User: One acidic side chain stands out at this site: a glutamate on a helix, beside a strand lined with hydrophobic residues. The target is 3-hydroxylacyl-ACP dehydratase from Ottowia, and the binder is a 93-residue minibinder.
Target sequence: MSADTVFDAAAGQGRDWIAARIPHQGRMCLLDRVDRMSATESVCSAISHTDADNPLREGGRLGAACGIEYAAQAMALHGALAAQARQVPAPTMGFLVSVRSVALHVPRLDDVPGRLTVQARSDADNGDHSVYTFAISAEDGRPLVDGRAVVMLDAAPLVSS
Starting design: SESIRRIILEIYRELNRIIEARGGRIMDPEINIIAVKDEEKGDPVIAVSIKLGLTREELEKMIERFEKLRDEEDDEETKAIISMLLARLRKQL

Predicted structure:
Amino acid sequence: MSADTVFDAAAGQGRDWIAARIPHQGRMCLLDRVDRMSATESVCSAISHTDADNPLREGGRLGAACGIEYAAQAMALHGALAAQARQVPAPTMGFLVSVRSVALHVPRLDDVPGRLTVQARSDADNGDHSVYTFAISAEDGRPLVDGRAVVMLDAAPLVSS
Amino acid sequence: SESIRRIILEIYRELNRIIEARGGRIMDPEINIIAVKDEEKGDPVIAVSIKLGLTREELEKMIERFEKLRDEEDDEETKAIISMLLARLRKQL
Repeated sequence: MSADTVFDAAAGQGRDWIAARIPHQGRMCLLDRVDRMSATESVCSAISHTDADNPLREGGRLGAACGIEYAAQAMALHGALAAQARQVPAPTMGFLVSVRSVALHVPRLDDVPGRLTVQARSDADNGDHSVYTFAISAEDGRPLVDGRAVVMLDAAPLVSS
Repeated sequence: SESIRRIILEIYRELNRIIEARGGRIMDPEINIIAVKDEEKGDPVIAVSIKLGLTREELEKMIERFEKLRDEEDDEETKAIISMLLARLRKQL
């Protein structure tokens, strides 16, 4: 199976398919559809921000900083598919190393009508870590949350000398 | 372990509380969350660093909340990670 076939097969897949490929289970799986997937980009949709029982809600509100978790799940899915396309084992431990340049354009997500678009673009992958630019937007294209992230893959960091 | 994910979730919740207290809609905040893995010791070591323009009062409230969370936590790994977070937050005072 070609690398393009791995990514192409993801398009249109639903929540159960996503949940099987990331560590986030049950209601912690925040994404519900893959809209587009490629070697460099993950575009997913979510409707879970409208769920009153969303596990990230506090005081009935889903605060905008929670958008970082939506992006993290899109990055995790992309990472799993990228490993599959390279015919290497999926990372056993992936860590979000940093999230930088975060812009929160709204204070909360739970009152945003329609589906969220969750985009993660891989800007660099050097075998030890991946760099992503991410964005979450409303159905009408209004920006909600964006930023950059670094994810550490299974490669061990340098140890102290 | 799931301890690290739980703590990151609590960081998101506290960030959201700060945003709400500042009057809601915030454009262009700087949020840096850093977690690292140190495999020399055989176990991962996670350090979370938040670099925001927090007021001293906001930072003190965040510290108090994580102190309370640690006091209520039964899991020793989770308590240790919260202690590392607290040490980093206190350095910013």
The glutamate is target E69. What meets it at the start?

Reply: Two residues on the binder's first helix: R5 forms a salt bridge with it, and Y12 packs against it. Further along that helix, N16 hydrogen-bonds to the backbone of target A64 and A65, while R17 and E20 pair with target E58 and R61. The binder's first strand runs near target V102. Structures and outcomes here are all computed, not measured, so whether any design really binds is unknown.

User: Start with that strand. Characterise the effect of M27->K/I33->L on binding. M27 has no steady target contact, and I33 only grazes target V97.

Reply: Binding is predicted to suffer, so the starting design remains the current lead. The model finds no dependable placement for this variant, so its contacts can't be read. Lysine puts a charge where methionine had none, which may be unwelcome, but the two mutations are not separated.

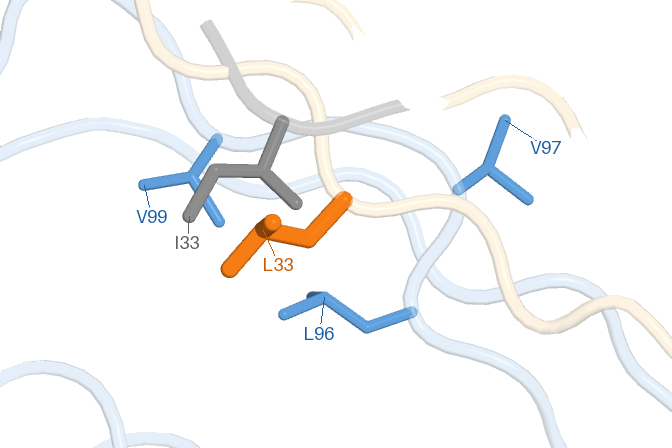
I33->L in close-up, with the old side chain gray, the new one orange, and target residues L96, V97 and V99 blue. In every panel, a dashed line is a polar contact in that particular model; the description keeps to bonds found in a majority of the models.

User: What verdict would you give P29->F/N32->W, on the same strand? P29 packs against target V102, and N32 lightly touches target R100.

Reply: Neutral: predicted binding is flat, and the lead stays. F29 reaches target I68 as well as V102, and W32 covers target S98 and M152. Larger aromatics find more surface here, yet the contacts don't explain why that brings no gain.

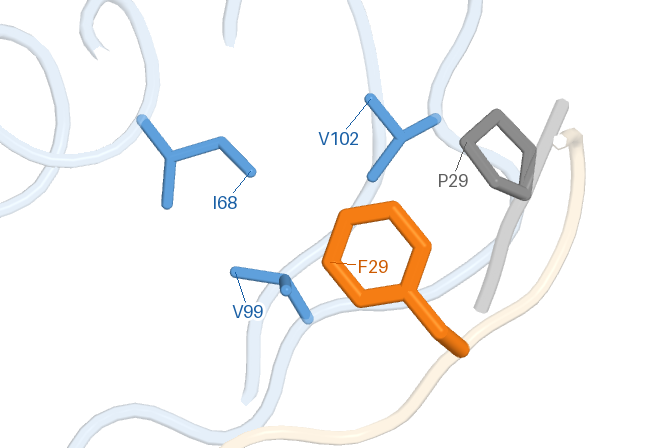
P29->F in close-up, with target residues I68, V99 and V102.

User: If P29->I/I46->V were adopted, would it be worth keeping? I46, on the second strand, has no steady contact with the target.

Reply: Not especially; predicted binding barely changes, and the lead is unchanged. The binder shifts in its modelled pose. I29 packs on target V102 and L104 and pairs backbone to backbone with V102, while V46 still touches nothing steadily. Isoleucine's hydrophobic side chain seems compatible with this patch, though no benefit shows here.

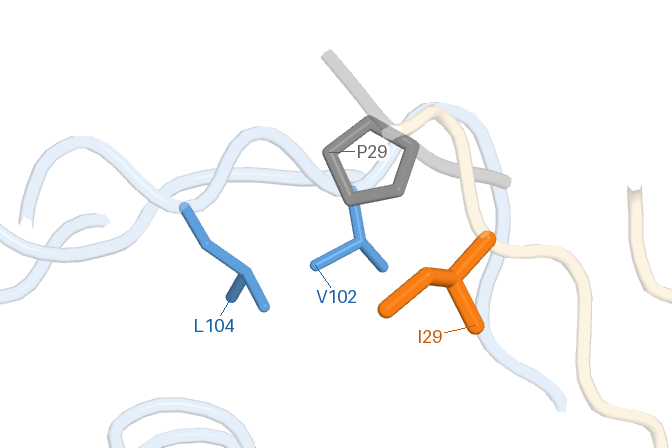
P29->I in close-up, with target residues V102 and L104.

User: Back to the first helix. Characterise the effect of I4->S/Y12->F. I4 makes no steady contact, while Y12 packs on target I68 and E69.

Reply: Binding is predicted to suffer badly, and the lead holds. No reliable pose emerges, so there are no new contacts to compare. Phenylalanine lacks tyrosine's polar hydroxyl, and serine lacks isoleucine's hydrophobic bulk; either loss could matter, and the pair can't say which.

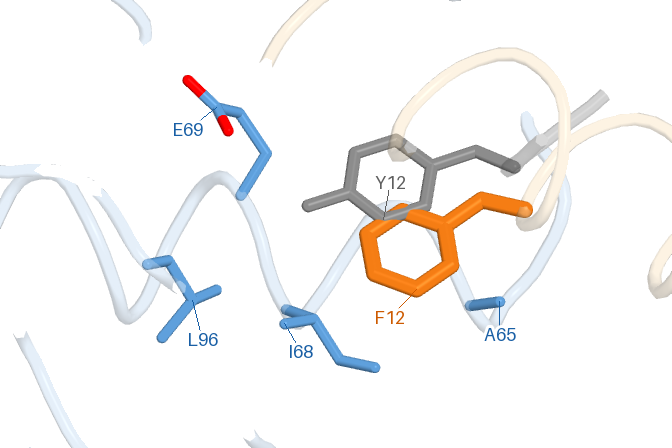
Y12->F in close-up, with target residues A65, I68, E69 and L96.

User: What verdict for R5->F/D28->E? R5 packs on target H24 and bridges to E69; D28, on the first strand, brushes target V102 and A103.

Reply: Unfavourable: binding is predicted to fall sharply, and the lead is kept. Again the model settles on no trustworthy pose. Phenylalanine has no charge to offer E69, a plausible cost, but D28->E changes at the same time and may share the blame.

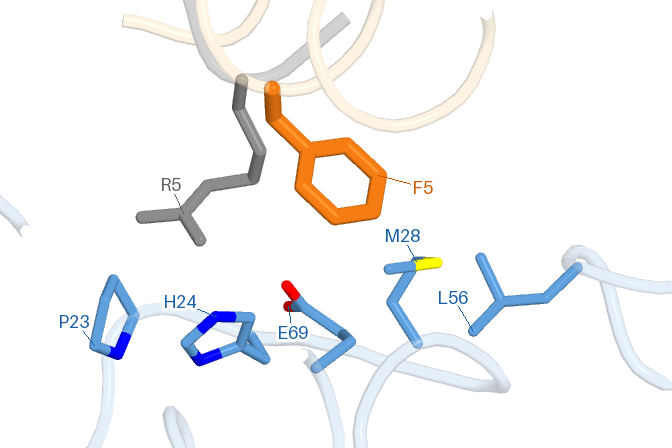
R5->F in close-up, with target residues P23, H24, M28, L56 and E69.

User: If I8->W were adopted, alone, would it be worth keeping? I8 is on the first helix and has no steady target contact.

Reply: Yes, binding is predicted to improve greatly, and this design becomes the current lead. W8 packs on target L96, S98 and V99 and hydrogen-bonds to the backbone of L96. The pose shifts: I4 now meets target F95, while L9 loses L56 and R13 loses its contacts with P55 and E58. A large aromatic that can also hydrogen-bond probably suits this mostly hydrophobic strand.

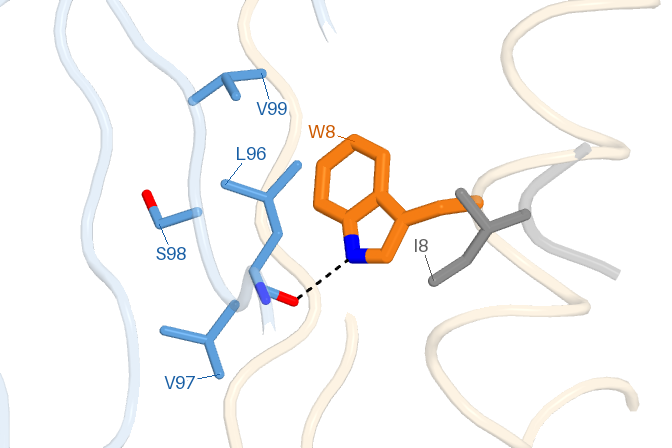
I8->W in close-up, with target residues L96, V97, S98 and V99.

User: Now on that lead, characterise the effect of W8->D/I31->H. W8 has the contacts you just listed, and I31, on the first strand, pairs backbone to backbone with target V99.

Reply: Binding is predicted to suffer severely, so the W8 design stays in front. The variant has no pose worth trusting. Aspartate is small and charged, a likely poor match for target L96 and V99, although I31->H could contribute too.

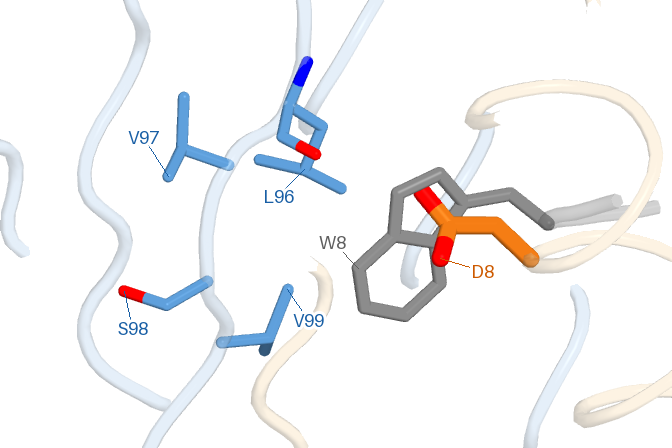
W8->D in close-up, with target residues L96, V97, S98 and V99.

User: What verdict for S1->W, a single mutation? S1 sits in the loop before the first helix and lightly touches target F95.

Reply: Unfavourable; predicted binding goes down, and the lead is unchanged. W1 packs more fully on F95, so the contacts alone don't explain the loss.

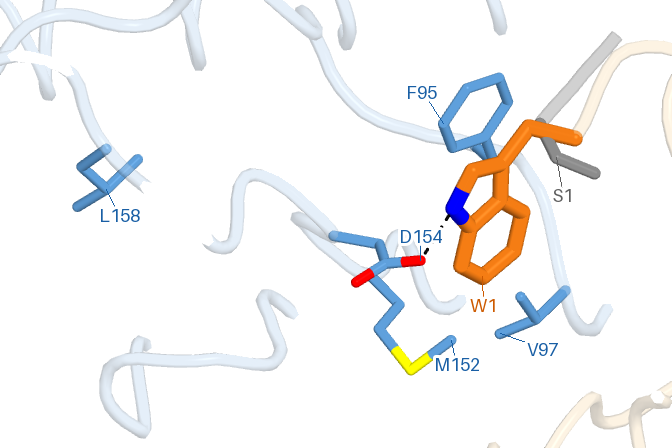
S1->W in close-up, with target residues F95, V97, M152, D154 and L158.

User: Would E30->Q/E77->M be worth keeping? E30, on the first strand, packs on target R100; E77, on the third helix, has no steady contact.

Reply: Not especially; predicted binding is about level, and the lead stays. Q30 packs on target S101 instead, M77 remains idle, and I26 gains contact with target H105. Glutamine keeps the polarity but drops the charge, which suggests that a negative charge near R100 isn't essential.

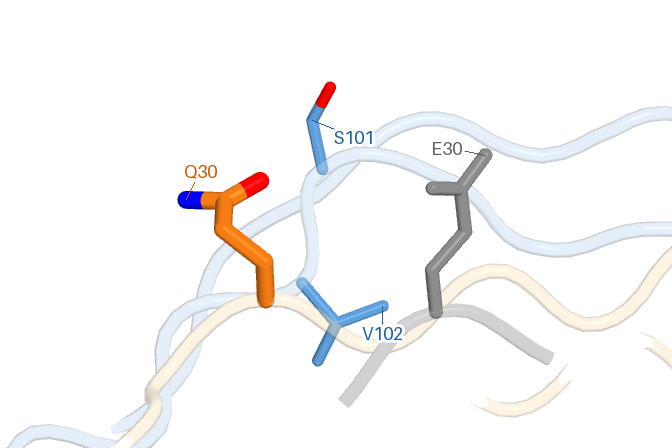
E30->Q in close-up, with target residues S101 and V102.

User: Characterise the effect of P29->T by itself. In the current lead, P29 still packs on target V102.

Reply: Binding is predicted to be essentially unaltered, so the lead is kept. T29 only grazes V102. Threonine is small and more polar, and the loss of that modest packing seems to cost little.

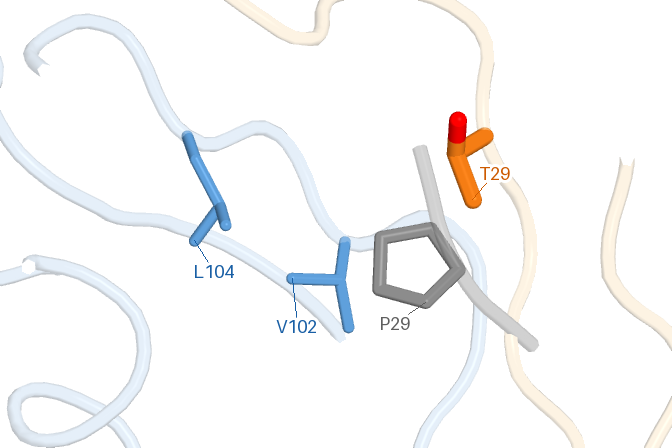
P29->T in close-up, with target residues V102 and L104.

User: What verdict for S1->V/P29->K, which changes the loop contact with F95 and the strand contact with V102 together?

Reply: Unfavourable; binding is predicted to go down, and the lead remains. V1 packs on target M93 and F95, while K29 barely reaches V102. A charged lysine probably gains little beside valine, but the mutation at S1 may be just as responsible.

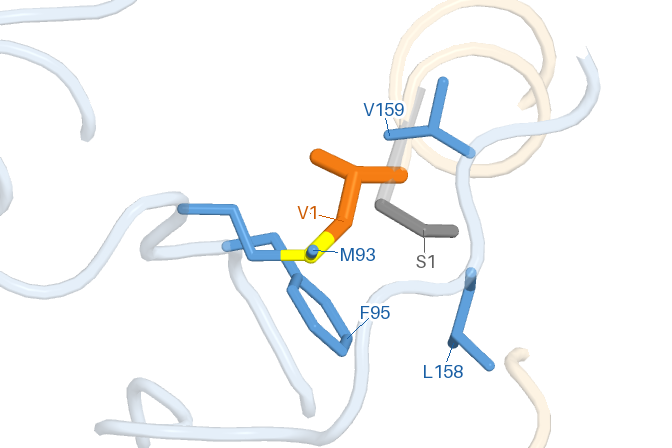
S1->V in close-up, with target residues M93, F95, L158 and V159.

User: If W8->V/G24->I were adopted, would it be worth keeping? W8 holds target L96, S98 and V99, and G24, in a loop, lightly touches target P107.

Reply: No, binding is predicted to decline steeply, and the lead holds. The modelled pose can't be relied on. Valine is hydrophobic but much smaller than tryptophan, and its side chain can't hydrogen-bond; that may hurt, though G24->I is not ruled out as a cause.

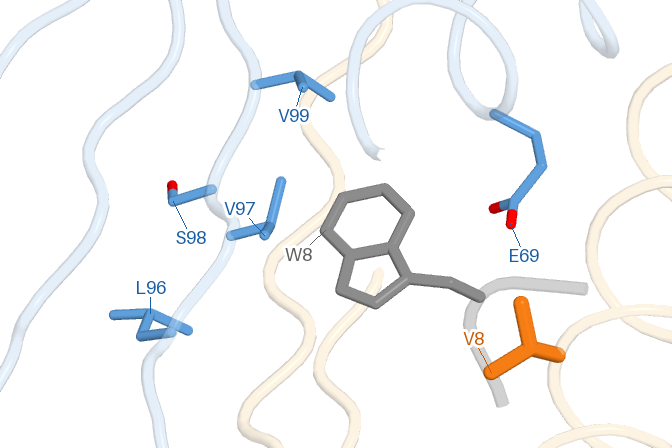
W8->V in close-up, with target residues E69, L96, V97, S98 and V99.

User: Characterise the effect of R17->K/A35->P. R17, on the first helix, packs on target E58 and forms a salt bridge with it; A35, on the first strand, hardly touches target V97.

Reply: Binding is predicted to improve, and this design becomes the current lead. K17 loses E58, but R13 takes over that salt bridge. P35 packs on target F95 and M152, and I34 now packs on V97. The added hydrophobic contact may help, but the two mutations share the credit.

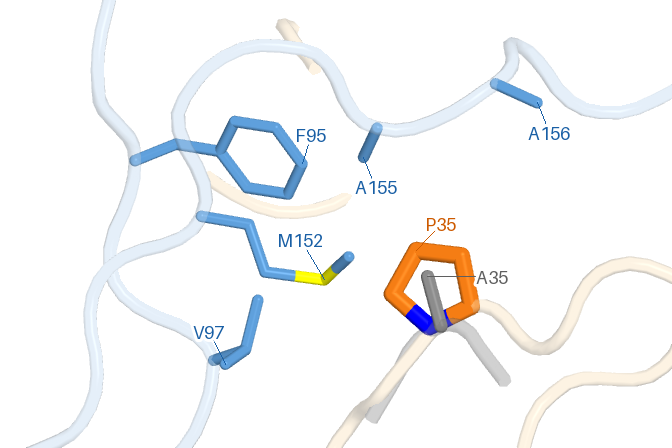
A35->P in close-up, with target residues F95, V97, M152, A155 and A156.

User: On this new lead, what verdict for E20->D/P29->W? E20 forms a salt bridge with target R61, and P29 packs on V102.

Reply: Unfavourable; predicted binding goes down, and the lead stays. D20 keeps the salt bridge. W29 packs on target I68, V99, V102 and L104 and gains backbone pairing with S101 and V102, yet W8 loses V97. The larger contact area doesn't translate into a better prediction, and the contacts don't settle why.

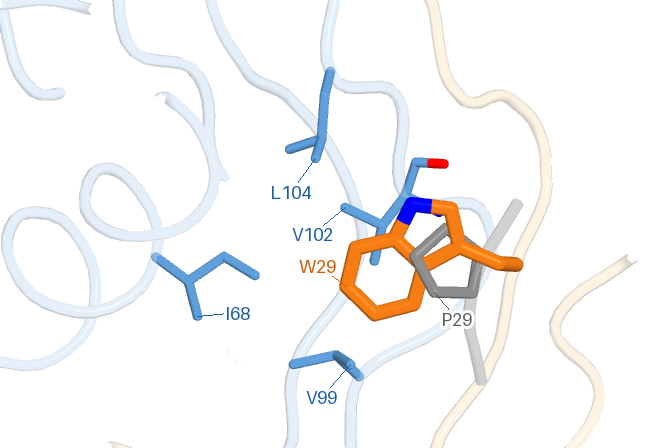
P29->W in close-up, with target residues I68, V99, V102 and L104.

User: Would R13->K/P29->I be worth keeping? R13 now holds the salt bridge with target E58, and P29 still packs on V102.

Reply: Yes, binding is predicted to improve with it, and it becomes the current lead. K13 preserves the salt bridge. I29 packs on target V102 and L104 and pairs backbone to backbone with S101 and V102; nearby, R25 hydrogen-bonds to H105 and M27 packs on A103. Isoleucine's hydrophobic side chain probably suits V102 and L104, but it made no difference earlier beside I46->V, so the gain belongs to the pair.

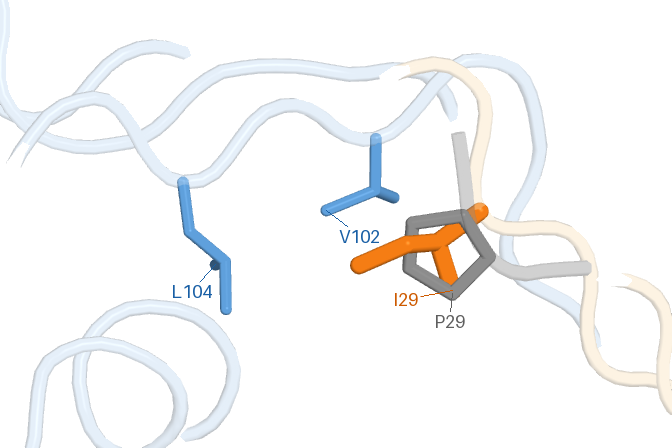
P29->I in close-up, with target residues V102 and L104.

User: Characterise the effect of N16->S alone. N16 packs on target G63 and A65 and hydrogen-bonds to the backbone of A64 and A65.

Reply: Binding is predicted to suffer, so the lead is kept. S16 retains G63 and the hydrogen bond to A65 but loses the one to A64. K13 also loses its salt bridge with E58, though the binder's R65 picks one up. Serine's shorter side chain probably can't satisfy both backbone positions.

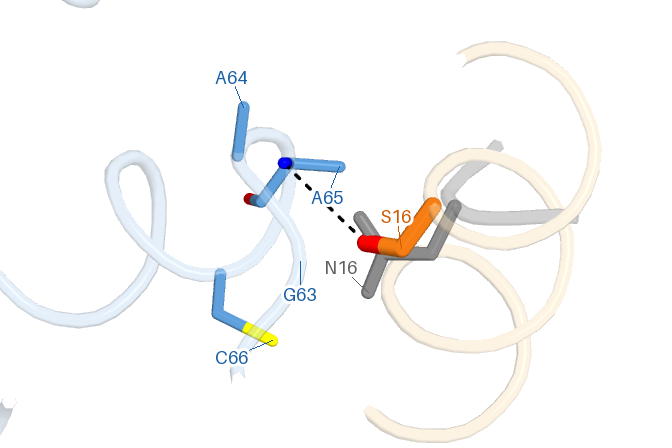
N16->S in close-up, with target residues G63, A64, A65 and C66.

User: What verdict for L9->F/M27->K? L9 lightly touches target L56 and E69, and M27 packs on A103 and H105.

Reply: Neutral; predicted binding is flat, and the lead doesn't change. F9 packs on target M28, L56 and E69, but K27 only grazes V102 and A103, and R25 loses its hydrogen bond to H105. The bulkier aromatic's gains may offset the losses on the strand.

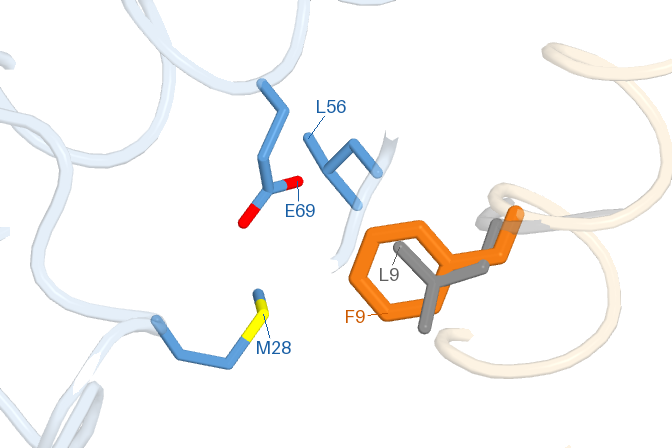
L9->F in close-up, with target residues M28, L56 and E69.

User: Which design finishes as the best overall?

Reply: The one carrying I8->W, R17->K, A35->P, R13->K and P29->I, predicted to be far better than the start.
Final design: SESIRRIWLEIYKELNKIIEARGGRIMDIEINIIPVKDEEKGDPVIAVSIKLGLTREELEKMIERFEKLRDEEDDEETKAIISMLLARLRKQL

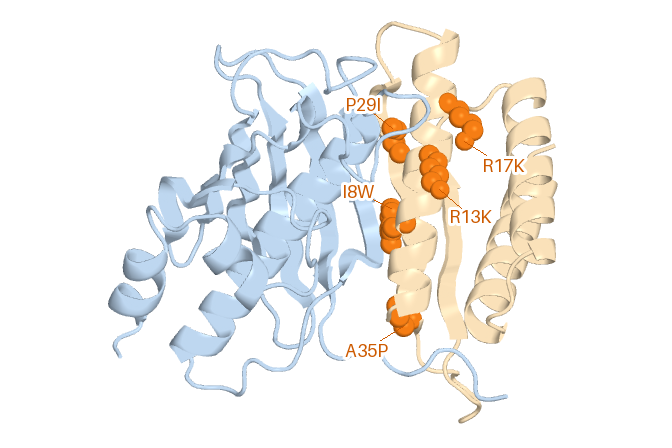
The whole final complex, with the target pale blue, the binder pale orange, and the side chains that differ from the start as orange spheres.

User: So what does this target want from a binder?

Reply: The predictions favor a first helix with a large aromatic at position 8, lying on target L96 to V99. I8->W is the clearest gain because it stands alone; aspartate and valine there both come with steep losses, though each has a partner mutation. Position 16 wants asparagine, long enough to reach the backbone of both A64 and A65, since serine alone does worse.

Around them, charge should match charge: a basic residue at 13 for E58 and an acidic one at 20 for R61. Y12 ends up packed on E69 and hydrogen-bonded to it, so keeping the tyrosine looks prudent, though its loss was only tested alongside I4->S. R5 meets E69 at the start but isn't among the final contacts, so its role is less certain.

The first strand pairs with the target's strand through its backbone. Position 29 tolerates threonine and accepts isoleucine; lysine and tryptophan appear only in designs that do worse, each with another change. Proline at 35 offers hydrophobic contact with F95 and M152, with its credit shared. Avoid a tryptophan at position 1, and don't assume that more contact means better binding: S1->W touches more of the target and is still predicted to be worse.